# Nanobody substitutions against a mussel ubiquitin-like protease domain protein

The starting design was a 124-residue nanobody that sat against helices and nearby loops of a ubiquitin-like protease family profile domain-containing protein from Mytilus galloprovincialis. All structures and binding effects here came from computation rather than measurement.

Target: MRVRAGEEARQQRGYLEYDTDEDALPMSDAELEEALEGLPVDVRCAEELPADISHRPMTYVVNTDTCDGPGKHWVAFHFPSTGPAEFFDSLGRSPEYYHRRFRNVLIANGPQYRFSTTQVQPGSSDTCGLYCVHFVKMRYRNISMEDIVKDFSP

Starting nanobody: QVQLVESGGGLVQAGDSLRVSCAGSGFPLSFLNTGWFRQAPGKEREFVASIDIDGKIDYADSVRGRFTISRDNAESMMYLQMNSLKPEDTAVYYCAATAAGAVVLSEPKDYKYWGQGTQVTVSS

The predicted pose of the binder on its target:
């Protein structure tokens, strides 16, 4: 059985061009790249996170899904000019909760790393990309991860 | 899911004042670039006012001096105070928000999140 996508798509697209409603999609790779333009940030799937971080400061906003997947959750890896690497997760989970590679990259690129433990995002929401954008922007304004996390939950 | 909900619209007479409000949920509005837009029947959605994440404000020339945008960060609210209303201000007023960094805040296409709008009607 075939669905006539062309007619339905035209009607939906024409109606939705100027409206934002509860059907707005989670942030895509392209939207994250645009939001973080001008900062030393790459947007990656889990498999693309480099094992060796060659330059600092550097940040990766990483989907916890494989590159072929539909996307699951966004997290941030921050490698500052000085000091330990940082892992930010708006859900407050540890790096190894999502992927073995995440912890392995952190321990391979310094003697220590820090990660956020406070859940600042509701578990059922689709806002993780927005939390990552805010974290990265504030981190490049030299606000610590601890203070950024506190600002989400005053 | 970010949601924006406008309120405070209504029918007023020319010369009156009215305040419309935008409630944001799902993510703090203070961490986004935000704005007000309006759309009259048969016209394209046009810029009214914006306030960015740093608190920098801009207005369309047609409303400058009559309208005031503000934001209450603690309550995740944005407001548009409209004074000296004219019949040509009649429109559906929309609040909008975006995380986009290097954008023209007067362009509706650069905003990802939109409310459903509130009707403001100014009778002569």

Numbering runs sequentially along each chain, without an antibody scheme. In CDR1, Phe27 packed against target Leu130, Tyr131 and Phe152, and Phe31 against target His134, Asp151 and Phe152. Asp54 in CDR2 formed a salt bridge with target Arg141. In CDR3, Ala99 hydrogen-bonded through its backbone to target Lys137, Lys112 paired with target Glu31, and Tyr113 rested on target Leu130. The backbone of framework Gln1 hydrogen-bonded to target Asp126.

Each variant was built on and compared with the template, the best design up to that point.

## Phe31His/Val103Glu

Phe31 lay against target His134, Asp151 and Phe152, while Val103 in CDR3 grazed target Glu34. The substitutions yielded a binder predicted to grip less firmly, and were dropped. His31 hydrogen-bonded to target Asp151, but the pose shifted and Gln1 lost its hydrogen bond. A more polar ring may have suited the site less, or Glu103 may have been repelled by the acidic helix.

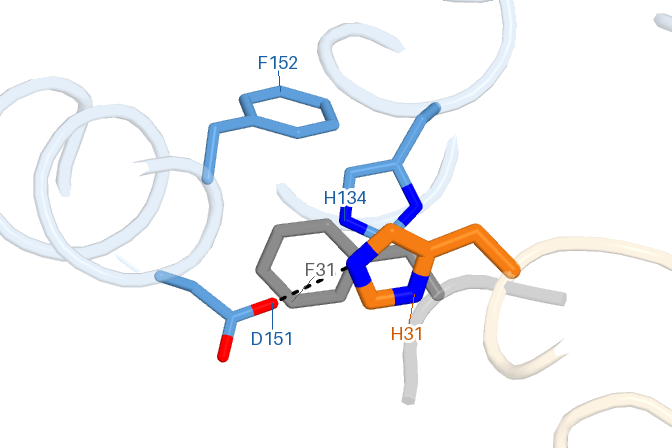
Phe31His beside target His134, Asp151 and Phe152, with the old side chain gray, the new one orange and target residues blue. The close-ups each come from a single predicted structure, whose polar contacts are dashed; the description keeps to bonds found in a majority of the models.

## Gly101Val/Lys112Asp

Gly101 in CDR3 brushed target Glu34, Ala35 and Lys137. Lys112 bridged to target Glu31 and hydrogen-bonded to the backbone of target Leu25. With both replaced, the binder was predicted to bind far more loosely, and the template stayed. No reliable pose emerged, plausibly because Asp112 brought negative charge toward a glutamate.

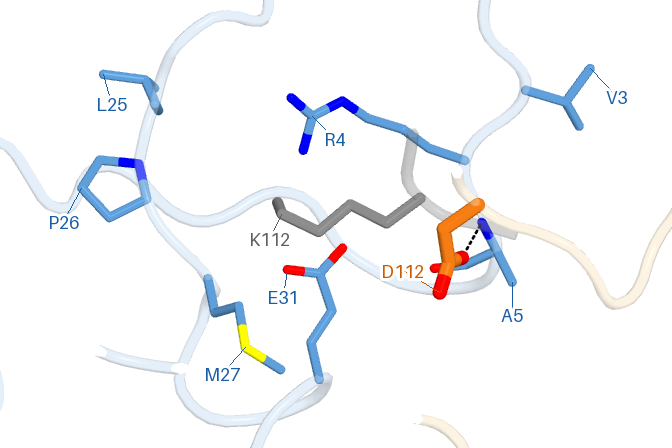
Lys112Asp with target Leu25, Pro26, Met27 and Glu31.

## Ser30Gln/Ala99Pro/Ala100Lys/Gly101Val

Ser30 had no steady contact, Ala99 hydrogen-bonded to target Lys137, and Ala100 and Gly101 skimmed target Glu34 and Ala35. The predicted effect was stronger binding, and this variant became the template. Pro99 packed on target Leu130, and Lys100 formed a salt bridge with target Glu34. Val101 rested on target Lys137 and made a backbone-to-backbone hydrogen bond with target Ala35, while Gln30 stayed free. Closer CDR3 packing and complementary charge probably helped, though no substitution could be credited alone.

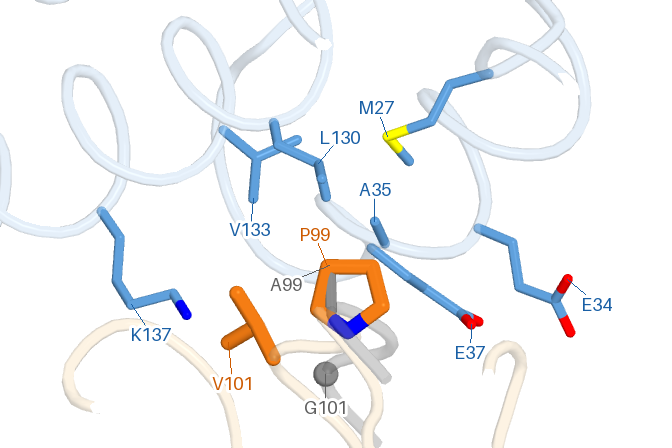
Ala99Pro and Gly101Val among target Glu34, Ala35, Leu130 and Lys137.

## Phe31Val/Lys100Arg

Phe31 covered target His134, Asp151 and Phe152, and Lys100 paired with target Glu34. Introducing these substitutions sharply lowered predicted affinity, so neither was kept. The complex could not be placed with confidence. Since arginine preserved the charge, losing the aromatic ring seemed the likelier cause.

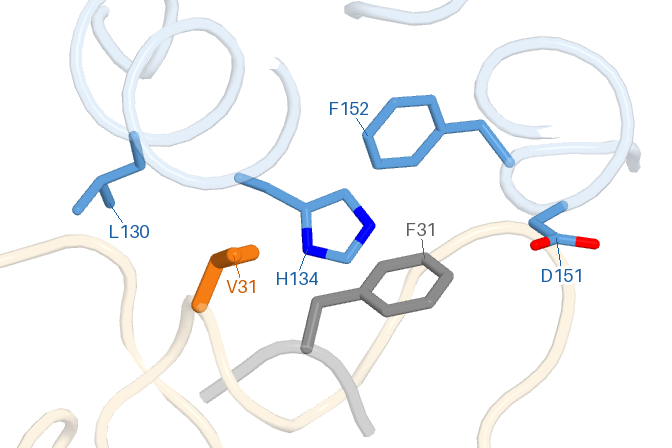
Phe31Val with target Leu130, His134, Asp151 and Phe152.

## Gly26Asp/Phe27Tyr/Phe31Asp/Ile53Phe

Gly26 grazed target Thr127, Phe27 packed on target Leu130 and Tyr131, and Phe31 occupied its usual site. Ile53 lightly touched target Lys137, Met138 and Arg141. The computed verdict was a severely impaired binder, which was discarded. No dependable pose was found. Asp31 would have put a carboxylate near target Asp151, one of several possible causes.

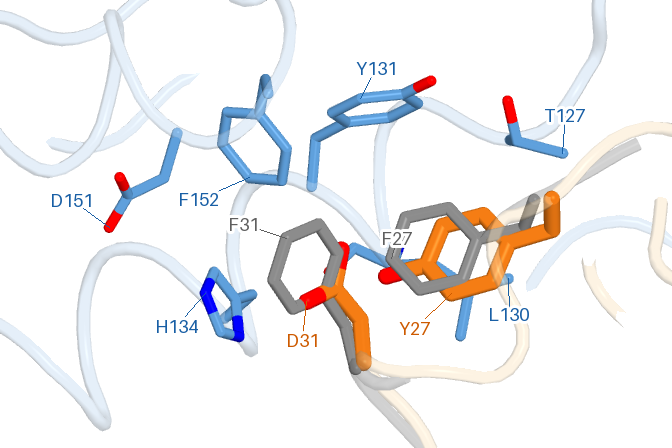
Phe27Tyr and Phe31Asp, laid onto the earlier design's pose, near target Leu130, Tyr131, His134, Asp151 and Phe152.

## Phe31Tyr/Val101Trp

Phe31 contacted target His134, Asp151 and Phe152, while Val101 engaged target Ala35 and Lys137. This variant was predicted to be detrimental, and the template stood. Tyr31 hydrogen-bonded to the backbone of target Asp151. Trp101 reached target Lys137 and Arg141 but lacked the backbone bond to target Ala35. The added bulk at either position may have fitted poorly.

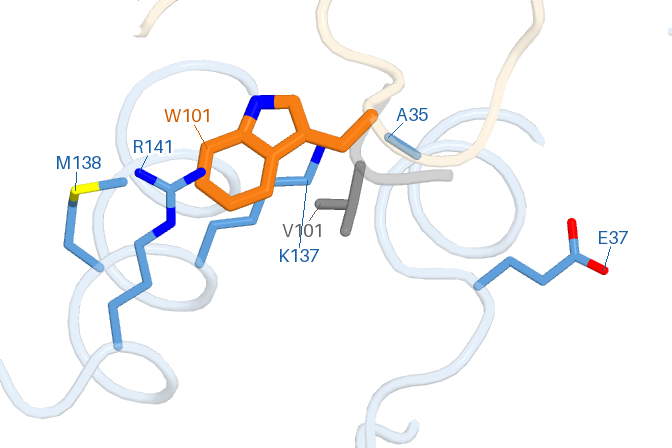
Val101Trp beside target Ala35, Lys137, Met138 and Arg141.

## Phe27Met/Phe31Tyr/Ile53Trp/Tyr113Phe

Phe27 and Tyr113 shared target Leu130, Phe31 lay on target His134 and Phe152, and Ile53 skimmed target Lys137, Met138 and Arg141. The resulting binder was expected to grip far less firmly and was set aside. Met27 and Phe113 preserved their predecessors' contacts, Tyr31 again hydrogen-bonded to target Asp151, and Trp53 packed where isoleucine had only brushed. The contacts did not explain so large a loss.

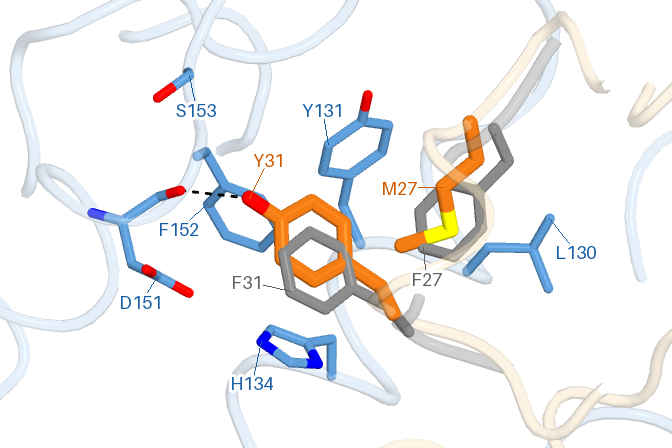
Phe31Tyr and Phe27Met with target Leu130, Tyr131, His134, Asp151 and Phe152.

## Pro99Ala/Lys100Ala

Pro99 rested on target Leu130, and Lys100 on target Glu34 and Ala35. With the original alanines restored, the binder was modelled as binding far more loosely, so proline and lysine stayed. Ala99 hydrogen-bonded to target Lys137, but the packing on target Leu130 and the salt bridge disappeared. This suggested that the pair carried much of the earlier gain, without separating their shares.

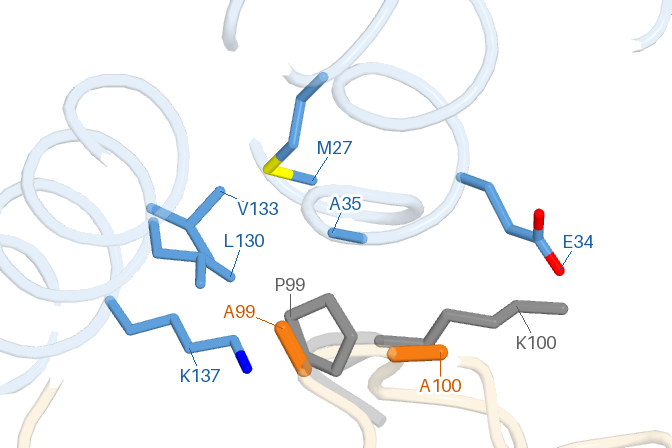
Pro99Ala and Lys100Ala near target Glu34, Ala35, Leu130 and Lys137.

## Leu32Phe/Asp54Ile

Leu32 in CDR1 just reached target Leu130, and Asp54 paired with target Arg141. The expected effect was weaker binding, and the variant was dropped. Phe32 packed on target Leu130, while Ile54 made only glancing contact with the arginine. The extra packing apparently could not repay the lost salt bridge.

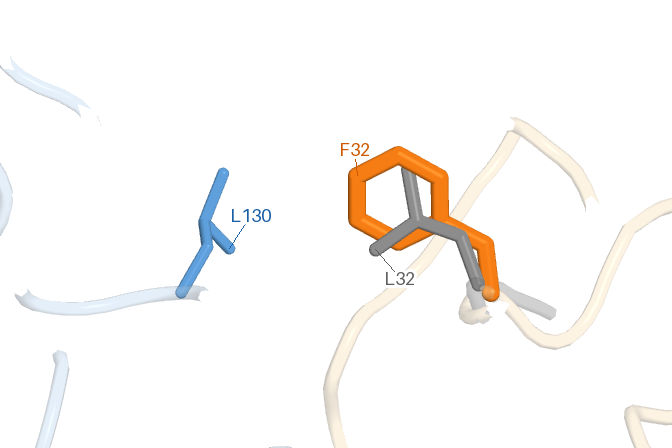
Leu32Phe beside target Leu130.

## Asp54Arg/Lys100Asn

Asp54 and Lys100 formed salt bridges with target Arg141 and Glu34, respectively. Introducing these substitutions lowered predicted affinity, leaving the template unchanged. Arg54 sat close to the like-charged target Arg141, and Asn100 offered target Glu34 a neutral hydrogen bond. Poorer charge matching was the probable cause, even though Lys112 picked up a bridge to target Glu34. Tyr113 also lost contact with target Leu130.

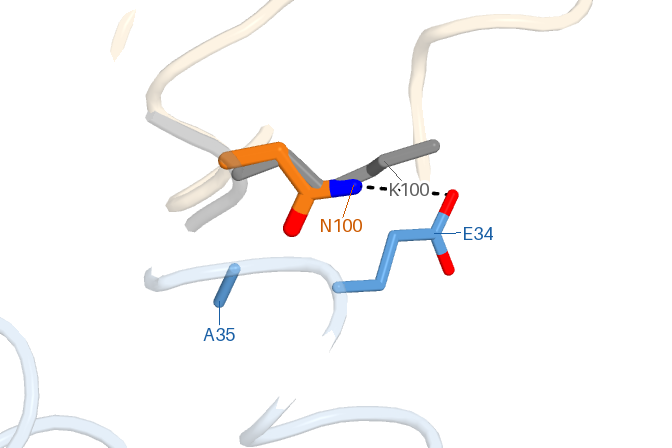
Lys100Asn with target Glu34 and Ala35.

## Phe27Met/Phe31His

Phe27 packed on target Leu130 and Tyr131, and Phe31 on target His134, Asp151 and Phe152. The computed verdict was a greatly impaired binder, which was not retained. Its pose was unresolved. Replacing both phenyl rings may have removed too much rigid, nonpolar surface from CDR1.

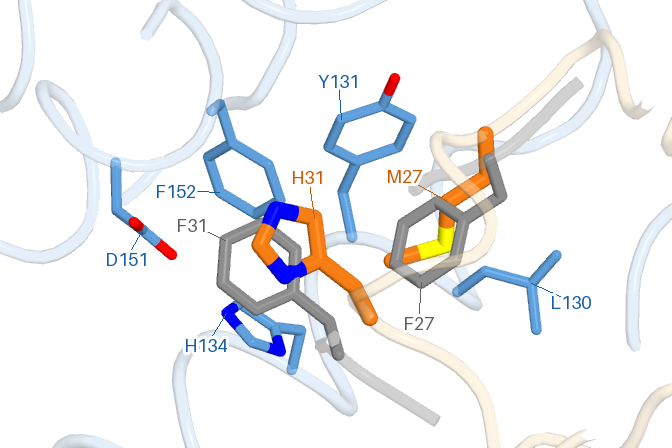
Phe31His and Phe27Met near target Leu130, Tyr131, His134, Asp151 and Phe152.

## Val103Pro/Glu107Asp

Neither of these CDR3 residues touched the target steadily. This variant was predicted to be beneficial and became the template. The new residues also stayed clear of the target. Pro99 gained packing on target Ala35, while Lys100 lost it, and Val101 gave up its backbone bond and its packing on target Lys137. These changes did not explain the gain, although proline may have stiffened the loop in a useful shape.

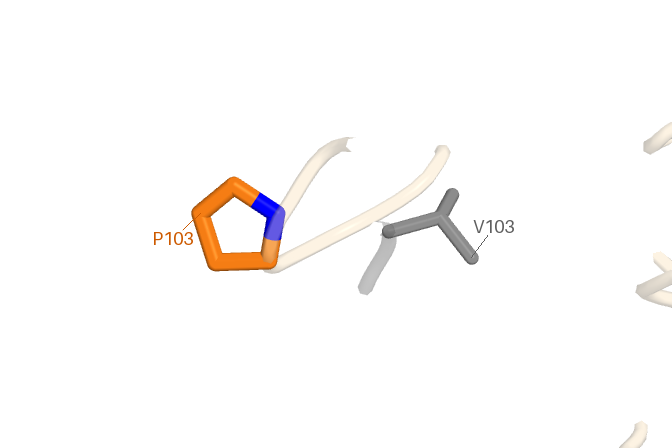
Val103Pro, with no target residue close enough to be drawn.

## Lys56Asn/Lys100Leu/Lys109Glu/Lys112Gln

Lys56 and Lys109 had no steady contacts, Lys100 lay on target Glu34, and Lys112 held target Glu31 and Leu25. The substitutions yielded a binder predicted to grip less firmly, and were discarded. Leu100 packed on target Glu34 and Ala35, but Gln112 disengaged and the pose moved. Removing positive charge opposite an acidic helix probably outweighed new backbone bonds from Gly26 and Val101.

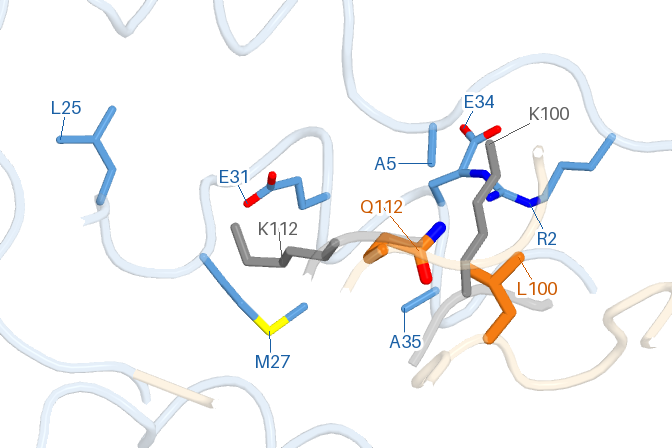
Lys112Gln and Lys100Leu with target Leu25, Glu31, Glu34 and Ala35.

## Lys100Leu/Val101Ala/Val104Ala/Lys109Glu

Lys100 rested on target Glu34, Val101 brushed target Glu34, Ala35, Glu37 and Lys137, and Val104 and Lys109 made no lasting contact. With these replaced, the binder was expected to bind more loosely, and the template stayed. Leu100 still packed on target Glu34 and Ala101 met target Ala35, but Pro99 left that alanine and Gln1 lost its hydrogen bond. A less positive CDR3 may again have contributed, even with Lys112 intact.

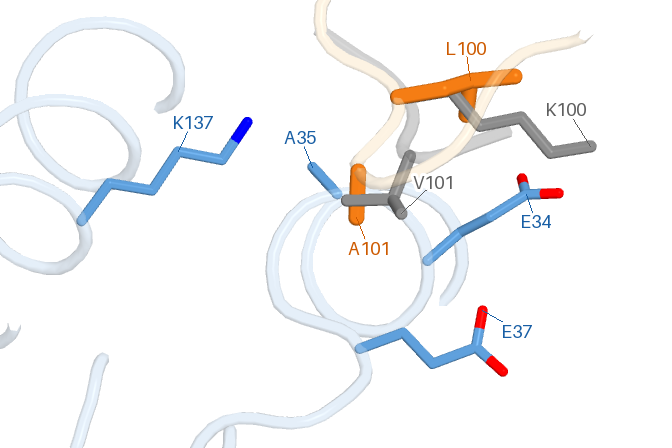
Val101Ala and Lys100Leu beside target Glu34, Ala35, Glu37 and Lys137.

## Phe31Val/Pro108Tyr

Phe31 spanned target His134, Asp151 and Phe152, whereas Pro108 in CDR3 had no steady contact. The modelled effect was much weaker binding, and neither substitution was kept. Val31 reached only target His134, although binder Pro28 came to rest on target Tyr131 and Phe152. Valine was probably too small for the site. Tyr108 stayed free but could have altered the loop.

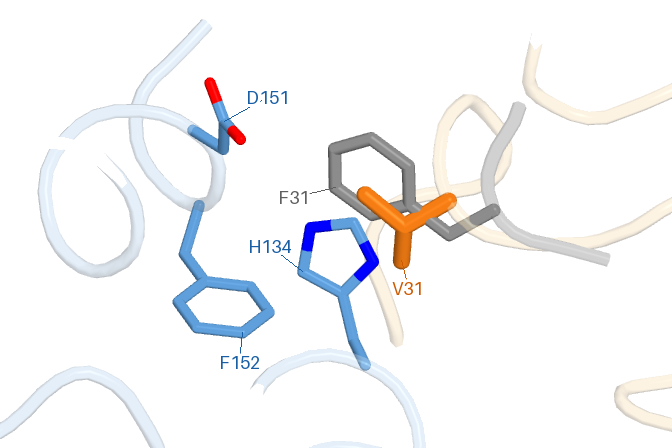
Phe31Val with target His134, Asp151 and Phe152.

## The final design

The best design carried Ser30Gln/Ala99Pro/Ala100Lys/Gly101Val/Val103Pro/Glu107Asp. It was predicted to bind far better than the start, with a confidently modelled interface.

Final nanobody: QVQLVESGGGLVQAGDSLRVSCAGSGFPLQFLNTGWFRQAPGKEREFVASIDIDGKIDYADSVRGRFTISRDNAESMMYLQMNSLKPEDTAVYYCAATPKVAPVLSDPKDYKYWGQGTQVTVSS

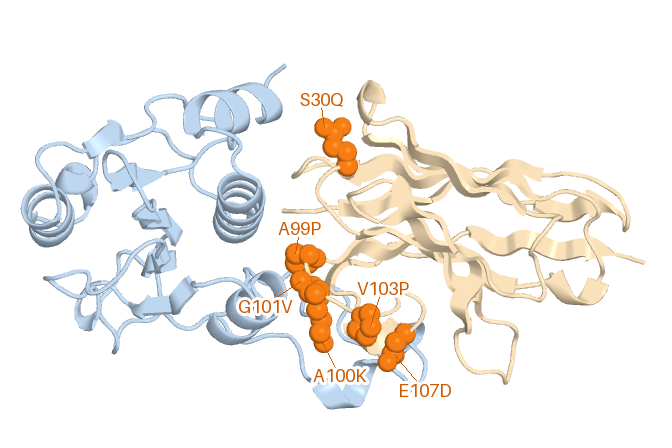
The final complex, with the target pale blue, the binder pale orange and side chains that differ from the start as orange spheres.

## What the target wanted

The predictions favored phenylalanine at binder positions 27 and 31, covering the patch formed by target Leu130, Tyr131, His134 and Phe152, with Tyr113 alongside. Every variant replacing Phe31 fared worse, even with a new hydrogen bond, although each carried other substitutions.

They also favored matched charges: Asp54 opposite target Arg141, and Lys100 and Lys112 facing target Glu34 and Glu31. Compact, rigid Pro99 fitted against target Met27, Ala35 and Leu130, and the Pro103/Asp107 pair seemed to help indirectly.

The changes to avoid, on these predictions, were smaller or more polar residues in place of the CDR1 phenylalanines, and neutralized or reversed interface charges. Large aromatics at binder positions 32, 53 and 101 added contacts but appeared only in variants predicted to bind more weakly.